# Side-chain requirements of a nanobody designed against a DUF2147 protein

The target is a DUF2147 domain-containing protein from Hyphomicrobiales: MNVVRLRLALTAFLMTTSPSLADDVLGTWSRDNGAVHVKFDTCGDAICGNIAWLKPGANTKAKVGQRLFYDMRPDGTNSWTGRAVNPDNGSIYSGKMAIEGSTLSTSGCIIGGLICKSANWRRVP

The starting binder is a 115-residue nanobody (VHH): QLQLVESGGGLVQAGGSMRLSCAASRNIEKDTVGWHRQAPGKQRELVAKILGRMKDYADSVKGRFTISRDNTKNTVYLQMNSLKVEDTAVYYCAAFSESEDKIYWGQGTQVTVSS

Modelled complex:
């Protein structure tokens, strides 16, 4: 009678995180409200974000190809600061954006003004 | 709907201190609240603003003015120290509601700094 010895191997689960995709803002992101996609690309020595898609029938003056984010520059790990534009009225914002996990957060206030806005985005493959 | 009522203005000697209050008719914890001022012959300028824990000040008042909020009283304060004659202005409280996309203004309170 052969006794089969079951050896319990403690497999250490090597949790490899791949933060490079989560740290990289380049590419296309969808706003959580489903209304707009923005594509971030390099523009000179900074990052710009242009509208890549708009939900049909959206009540907006915005158009595909329009720049929403510009002069975005690294400001810490997975974060950037720069400028944003409201496409409906042309107002300029001092903006911040940051990646945490699979979410891009953007926020900003009108320069020298009281109006502040924020949004959350998810990556589009 | 939001109503803002300023109080605490008046006459003060240069080098003195004064605290302005802005009482809101509802909770303003999620609003951006600011103090603006308009001196005679000048344009209205943002002096200080608060949103959550974020505070920001005009360069001309940094180190002398402090904005703060008491959410239990729906009130925002502007503590003004080391007052100068050039701080003389009408001070306005304003709040921006992101959800309504609207700015609400108070009626203003006069601050006069005498030499």

The site comprises strand residues of the target, chiefly within K96–E100, S105–C109 and C116–N120, and the largely nonpolar I110–I115 loop. Numbering is sequential along each chain and follows no antibody scheme. All structures and binding effects described here are computed rather than measured.

## 1. M54→F

The edit replaces a flexible CDR2 methionine with an aromatic ring. M54 has no assignable contacts, because the starting binder cannot be placed reliably on the target. M54→F is a large predicted gain for binding and is carried forward.

The binder now adopts a defined pose, with F54 against target K96, M97, A98, S105 and S107. A flat, rigid ring probably covers this strand surface better than methionine does.

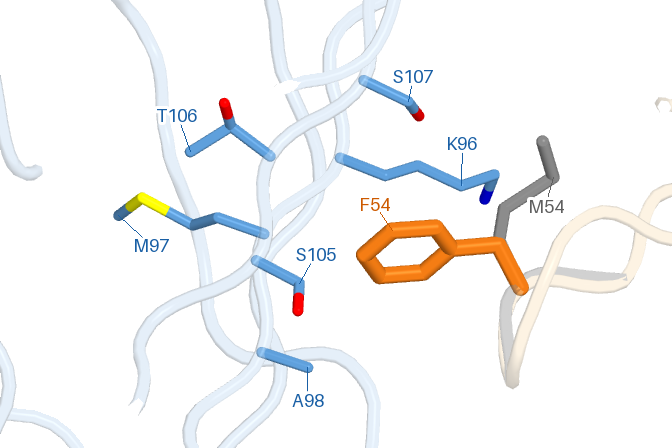
M54→F beside target K96, M97, A98 and S105–S107, with the old binder superposed on the new pose, the old side chain gray, the new one orange and target residues blue. Throughout, dashed lines are the polar contacts of just the one model drawn; some don't hold up in repeat predictions, and the text doesn't count them.

## 2. F54→Y/A95→V/F96→V

This variant adds a hydroxyl to the ring lying on the target strands and places two valines in CDR3, where A95 grazes target L114 and F96 rests on L114 and I115. Versus the best design so far, it is predicted to be much the weaker binder.

No reliable pose remains. Either the added polarity or the lost aromatic cover of the loop could be responsible, and the edit at 95 cannot be excluded.

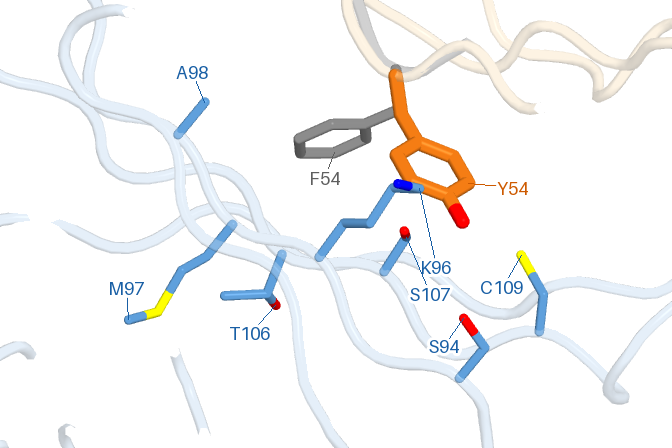
F54→Y superposed on the earlier pose, near target S94, K96–A98, T106, S107 and C109.

## 3. T32→F/V33→W/L51→S

Two CDR1 residues become aromatic and a CDR2 leucine becomes small and polar. Beforehand, T32 lies against target L114 and C116, V33 brushes L114, and L51 meets C116. Predicted binding strength seems far lower than for the best design so far.

The complex is no longer well defined. The large rings may not fit beside the target loop, although lost packing at position 51 could also contribute.

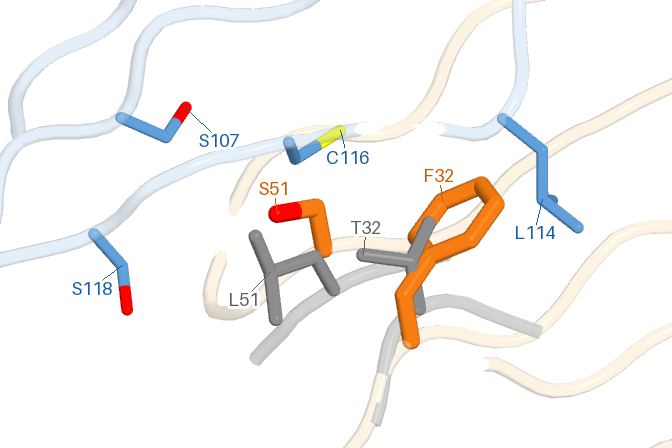
T32→F/L51→S superposed on the earlier pose, near target S107, L114, C116 and S118.

## 4. G34→I/F96→M

Binder G34, in marginal contact with target L114, acquires a branched side chain, while F96 gives up the ring that covers target L114 and I115. Applied to the best design so far, G34→I/F96→M strongly disfavors binding in the model.

The binder finds no dependable placement. Isoleucine may crowd a space that glycine leaves open, and methionine may support the loop less firmly than a ring.

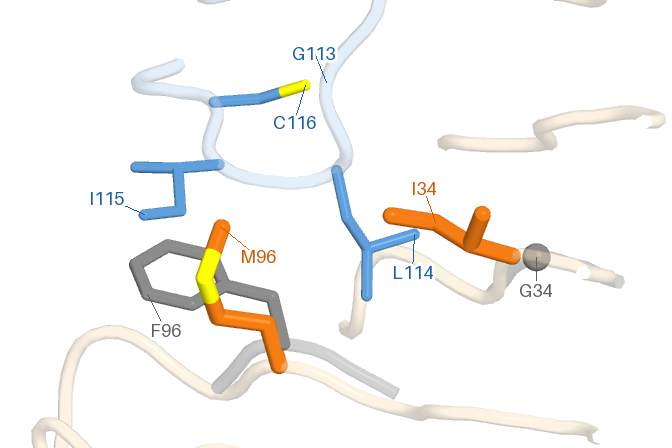
G34→I/F96→M superposed on the earlier pose, near target G113–C116.

## 5. F54→Y

Tyrosine is now introduced alone, replacing the ring that contacts target K96–A98, S105 and S107. F54→Y is a large computed loss for binding.

A single hydroxyl is enough to leave the pose undetermined, which suggests that the site lacks room or a hydrogen-bond partner for it. This edit could account for variant 2 by itself, so the effect of those valines remains unknown.

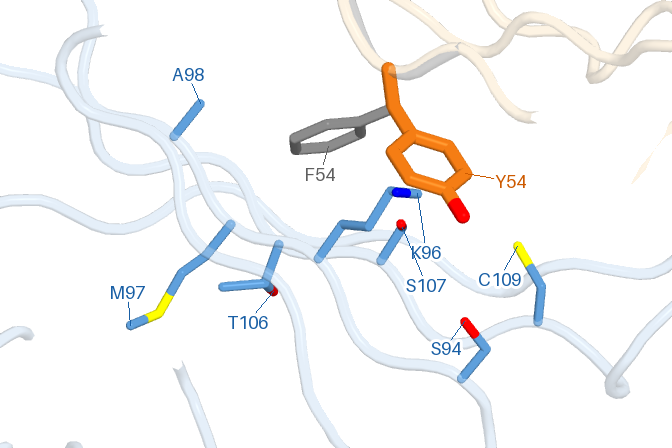
F54→Y overlaid on the earlier pose, with target S94, K96–A98, T106, S107 and C109.

## 6. F54→P

Proline replaces the same phenylalanine on the target strands. Against the best design so far, the F54→P variant is expected to be a far weaker binder.

No trustworthy pose emerges. Proline cannot reach as far as a phenyl ring, and its constrained backbone may also reshape CDR2.

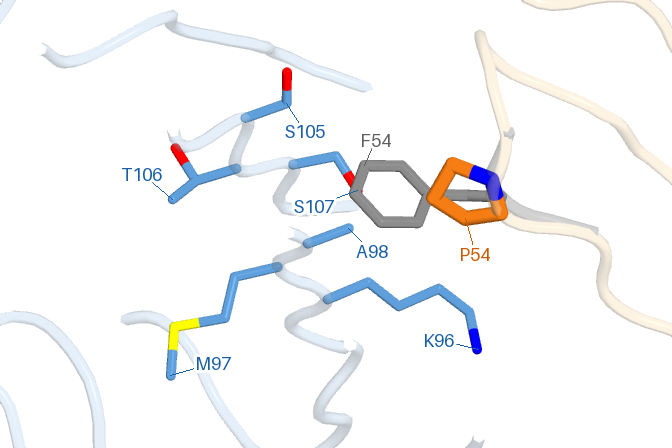
F54→P superposed on the earlier pose, near target K96–A98 and S105–S107.

## 7. K49→I/A94→L

Both edits introduce branched hydrophobic residues. Binder K49 lies along target C109 and L114 and hydrogen-bonds to the G113 backbone, whereas A94 only just reaches L114. Modelled binding strength appears far below that of the best design so far.

The variant has no settled position. Isoleucine cannot supply the lysine side chain's hydrogen bond, and leucine may overfill the space near target L114.

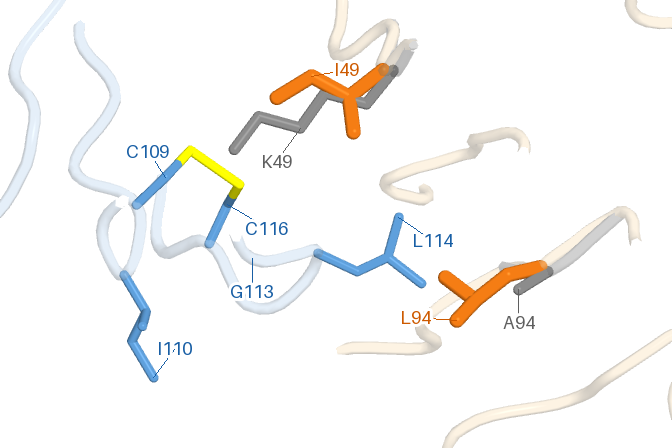
K49→I/A94→L superposed on the earlier pose, near target C109, I110, G113, L114 and C116.

## 8. R53→K/F54→I/F96→Y

These edits keep the charge at 53, make 54 aliphatic and add a hydroxyl at 96. R53 contacts target A98 and hydrogen-bonds to the T77 backbone, F54 covers the strands, and F96 covers target L114 and I115. Applied to the best design so far, the combination is predicted to disfavor binding strongly.

The binding mode becomes uncertain. Given the earlier single edits, loss of the F54 ring is a plausible cause, but no edit is isolated here.

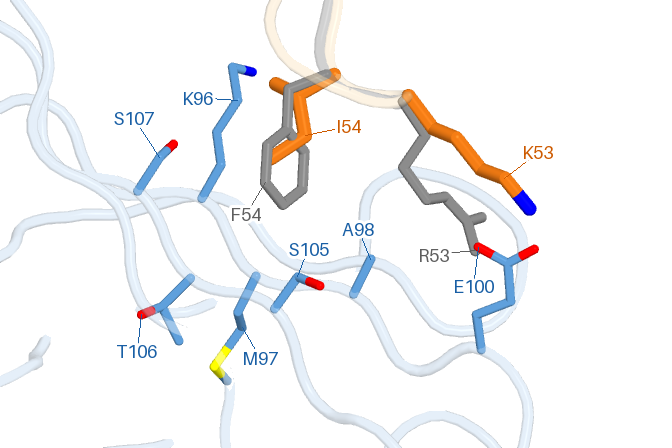
R53→K/F54→I superposed on the earlier pose, near target K96–A98, E100 and S105–S107.

## 9. T32→S/F96→Y

Binder T32, against target L114 and C116, loses a methyl group, and F96, against target L114 and I115, gains a hydroxyl. T32→S/F96→Y is a predicted gain for binding, and both edits are retained.

S32 stays against target L114 and hydrogen-bonds to its backbone. Y96 preserves the ring's contacts and adds a hydrogen bond to target K117. Elsewhere, binder E98 reaches target S118, K49 leaves target C109, and F54 trades target S105 and S107 for S79 and T81. The benefit may come from adding polar contacts while keeping the loop covered, though neither edit can be credited alone.

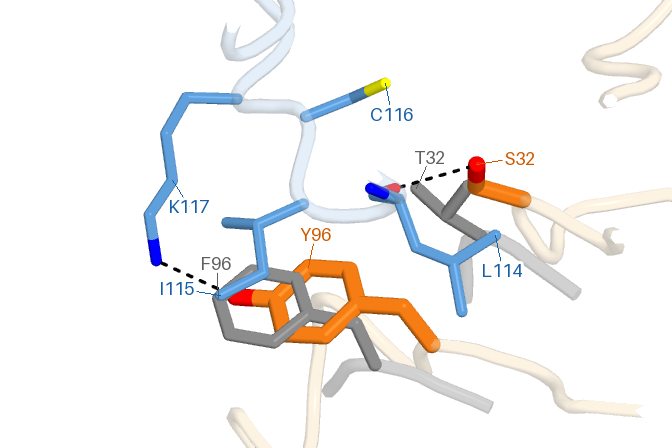
T32→S/F96→Y with target L114, I115, C116 and K117.

## 10. L51→A/G52→N/R53→I

Three consecutive CDR2 residues change. L51 rests on target C116, and G52 has no persistent partner. R53 now contacts target A98, hydrogen-bonds to S79 and the T77 backbone, and forms a salt bridge with E100. Versus the best design so far, this variant is predicted to be the stronger binder, and all three edits are carried forward.

A51 still meets target C116, and I53 lies on target S105. N52 sits against target S118 and hydrogen-bonds to N120 and the backbones of T106 and A119. F54 moves from target S79 and T81 to S105 and T106, while S32 exchanges its hydrogen bond for contact with target C116. The asparagine amide, both donor and acceptor, plausibly ties CDR2 to two strands and offsets the lost salt bridge, perhaps helped by its smaller neighbors.

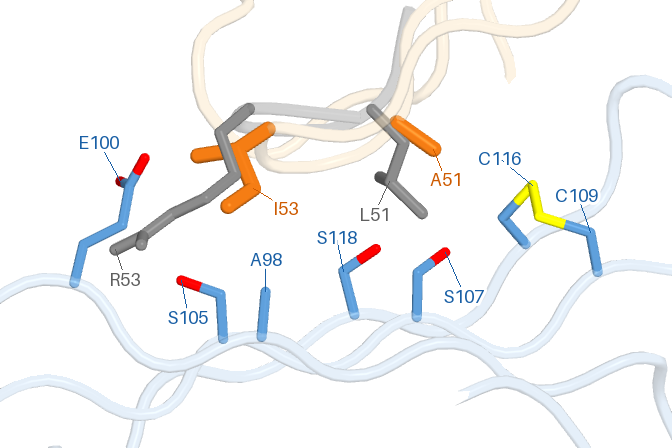
L51→A/R53→I, with the old binder superposed on the new pose, near target A98, E100, S105, S107, C109, C116 and S118.

## 11. F54→V

Valine replaces the ring that now spans target K96–A98 and S105–S107. Computed binding strength for F54→V seems far lower than for the best design so far.

A pose persists, but V54 reaches only target K96, and N52 loses its bonds to the target backbone. New hydrogen bonds from binder S32 and K55 to target L114 and K96, respectively, apparently do not compensate. The ring probably both fills this surface and holds N52 in register.

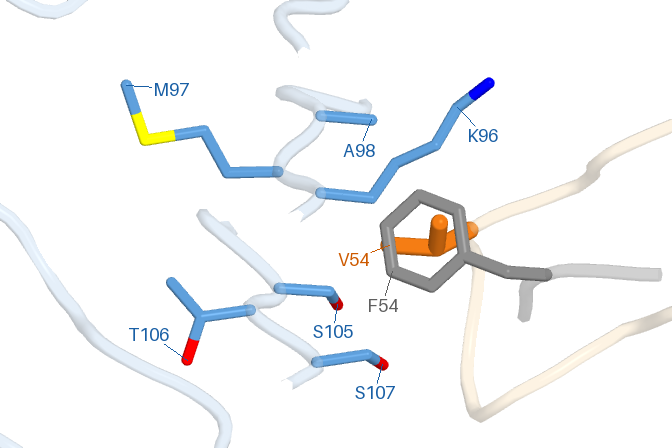
F54→V with target K96–A98 and S105–S107.

## 12. G34→I/A51→Q/A95→L

Three small residues are enlarged: G34 and A95, which skim target L114, and A51, which contacts target C116. Applied to the best design so far, these edits are expected to disfavor binding strongly.

Binder I34 and I103 now pack against target L114, while L95 remains peripheral. Q51 keeps its contact and adds a hydrogen bond to target S107. However, binder L46 leaves target G113, K49 leaves target L114, and N52 loses its bond to target T106. The added bulk seems to create contacts by displacing better ones.

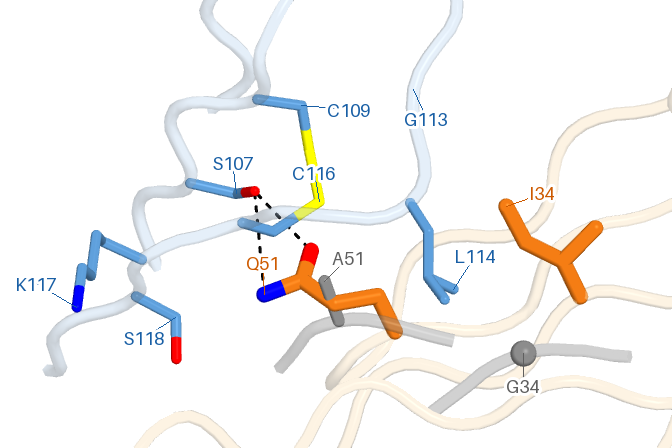
G34→I/A51→Q with target S107, C109, G113, L114 and C116–S118.

## 13. S32→W/K49→R/F54→K

This variant enlarges S32, beside target L114 and C116, and K49, which engages target C109, G113 and L114. It also puts a charge where F54 covers the strands. S32→W/K49→R/F54→K is a large modelled loss for binding.

The binder cannot be placed with confidence. A lysine beside target K96 is probably a poor substitute for the ring, and the bulkier residues may crowd the loop.

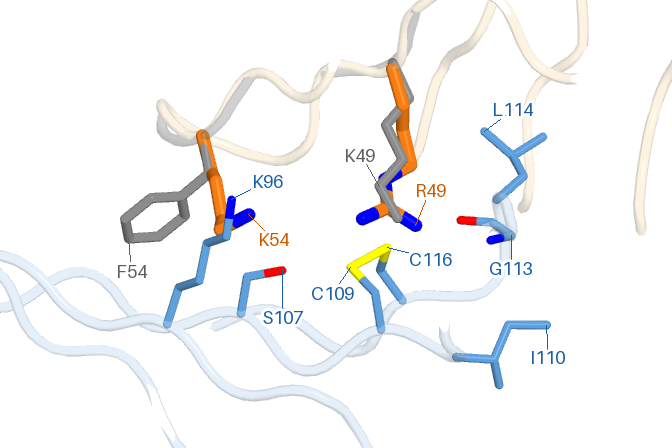
K49→R/F54→K superposed on the earlier pose, near target K96, S107, C109, I110, G113, L114 and C116.

## 14. F54→I/Y96→N/I103→T

The edits remove the F54 ring from the strands and the Y96 ring from target L114–K117, and make I103, against target I115, more polar. Compared with the best design so far, the variant is predicted to bind far more weakly.

No well-supported pose is found, probably because nonpolar surface is withdrawn from the strands and the loop at once.

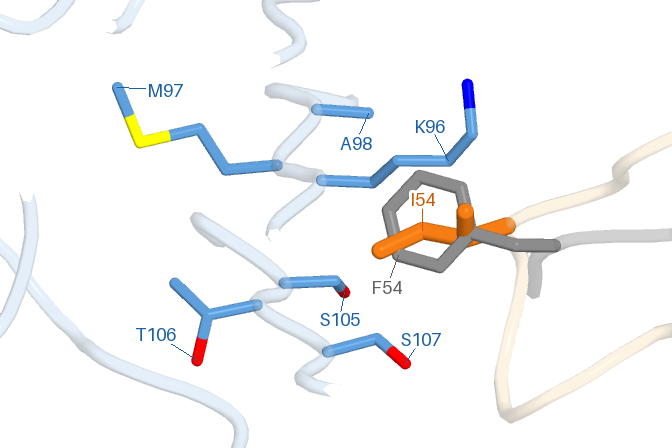
F54→I with target K96–A98 and S105–S107.

## 15. N52→R/Y96→R/E98→Y

Arginines replace N52, which bridges the target strands, and Y96, which covers the loop and bonds to target K117. Tyrosine replaces E98, which contacts target K117 and hydrogen-bonds to the S118 backbone. Predicted binding strength appears far lower than for the best design so far.

The pose is again unresolved. Arginine is probably too long to reproduce the N52 hydrogen bonds, and the added positive charge may repel target K117.

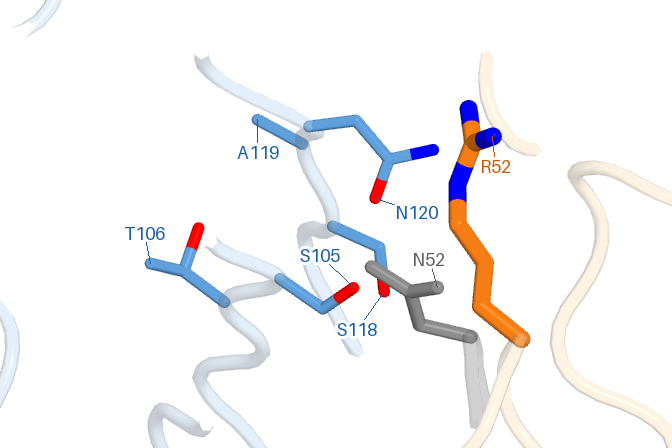
N52→R superposed on the earlier pose, near target S105, T106 and S118–N120.

## 16. F54→H

A smaller, polar aromatic ring replaces the phenyl group on target K96–A98 and S105–S107. Applied to the best design so far, F54→H strongly disfavors predicted binding.

H54 keeps most of the packing and hydrogen-bonds to the target S105 backbone, while Y96 loses its bond to target K117. These modest changes do not explain so large an effect. The cost of burying a polar ring is one possibility, consistent with the tyrosine result.

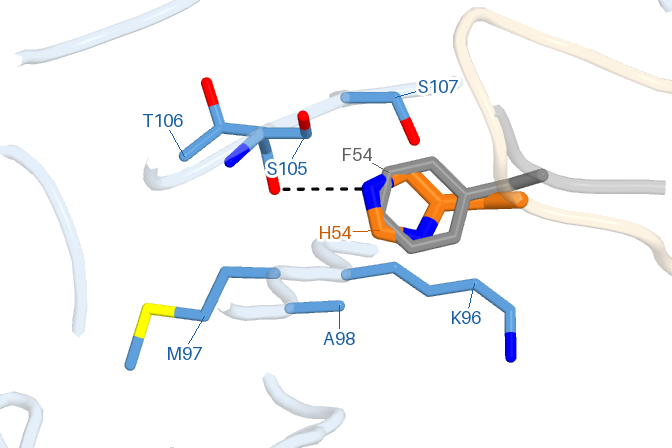
F54→H with target K96–A98 and S105–S107.

## 17. E98→S

Serine replaces the CDR3 glutamate that lies against target K117 and bonds to the S118 backbone. E98→S is approximately binding-neutral in the prediction and is not adopted.

S98 makes only glancing contact with target C116 and K117. Y96 loses its hydrogen bond to target K117, while S32 regains one to the target L114 backbone. Neither the glutamate nor the Y96 hydrogen bond therefore seems essential, although the regained bond may compensate.

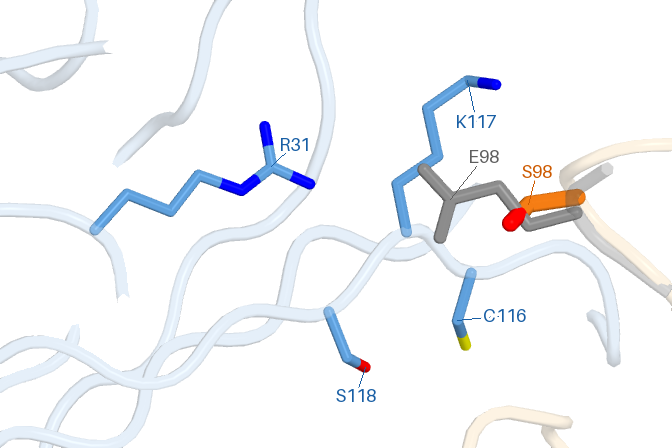
E98→S with target R31 and C116–S118.

## The resulting design and what the target favors

The best design overall carries T32→S/L51→A/G52→N/R53→I/M54→F/F96→Y: QLQLVESGGGLVQAGGSMRLSCAASRNIEKDSVGWHRQAPGKQRELVAKIANIFKDYADSVKGRFTISRDNTKNTVYLQMNSLKVEDTAVYYCAAYSESEDKIYWGQGTQVTVSS

Its interface is modelled with confidence, and it is predicted to bind far better than the starting nanobody.

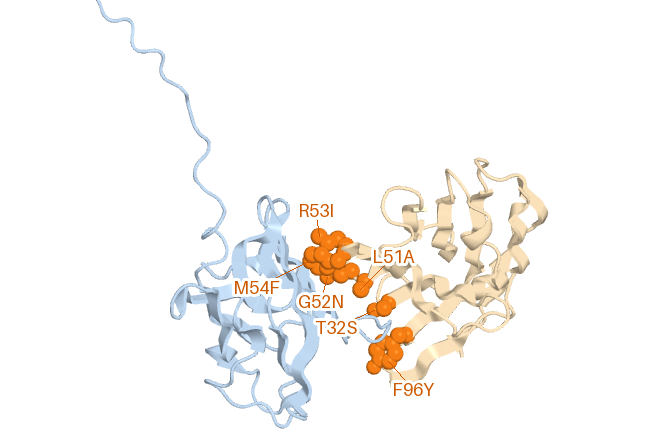
The whole final complex, with the target pale blue, the binder pale orange and side chains that differ from the start as orange spheres.

Above all, the predictions favor phenylalanine at binder position 54, on target K96–A98 and S105–S107. Methionine, tyrosine, histidine, valine and proline each fare far worse in direct comparisons, implying a need for a flat and fully nonpolar ring. Nearby, they favor A51, N52 and I53 as a group, with the asparagine bonding to the target's strand backbones. Binder D56 adds a salt bridge to target K96, whose importance is untested.

At the target loop, the favored arrangement surrounds L114 and I115 with binder S32, H36, K49, Y96 and I103, while L46 and K49 engage target G113. A small residue at 32, lysine at 49 and an aromatic ring at 96 appear preferable, although this evidence comes from combined edits. Position 98 tolerates serine. The predictions argue against polarity at 54, removal of either ring, and added bulk at 32–34, 94 or 95, even where that bulk creates new contacts.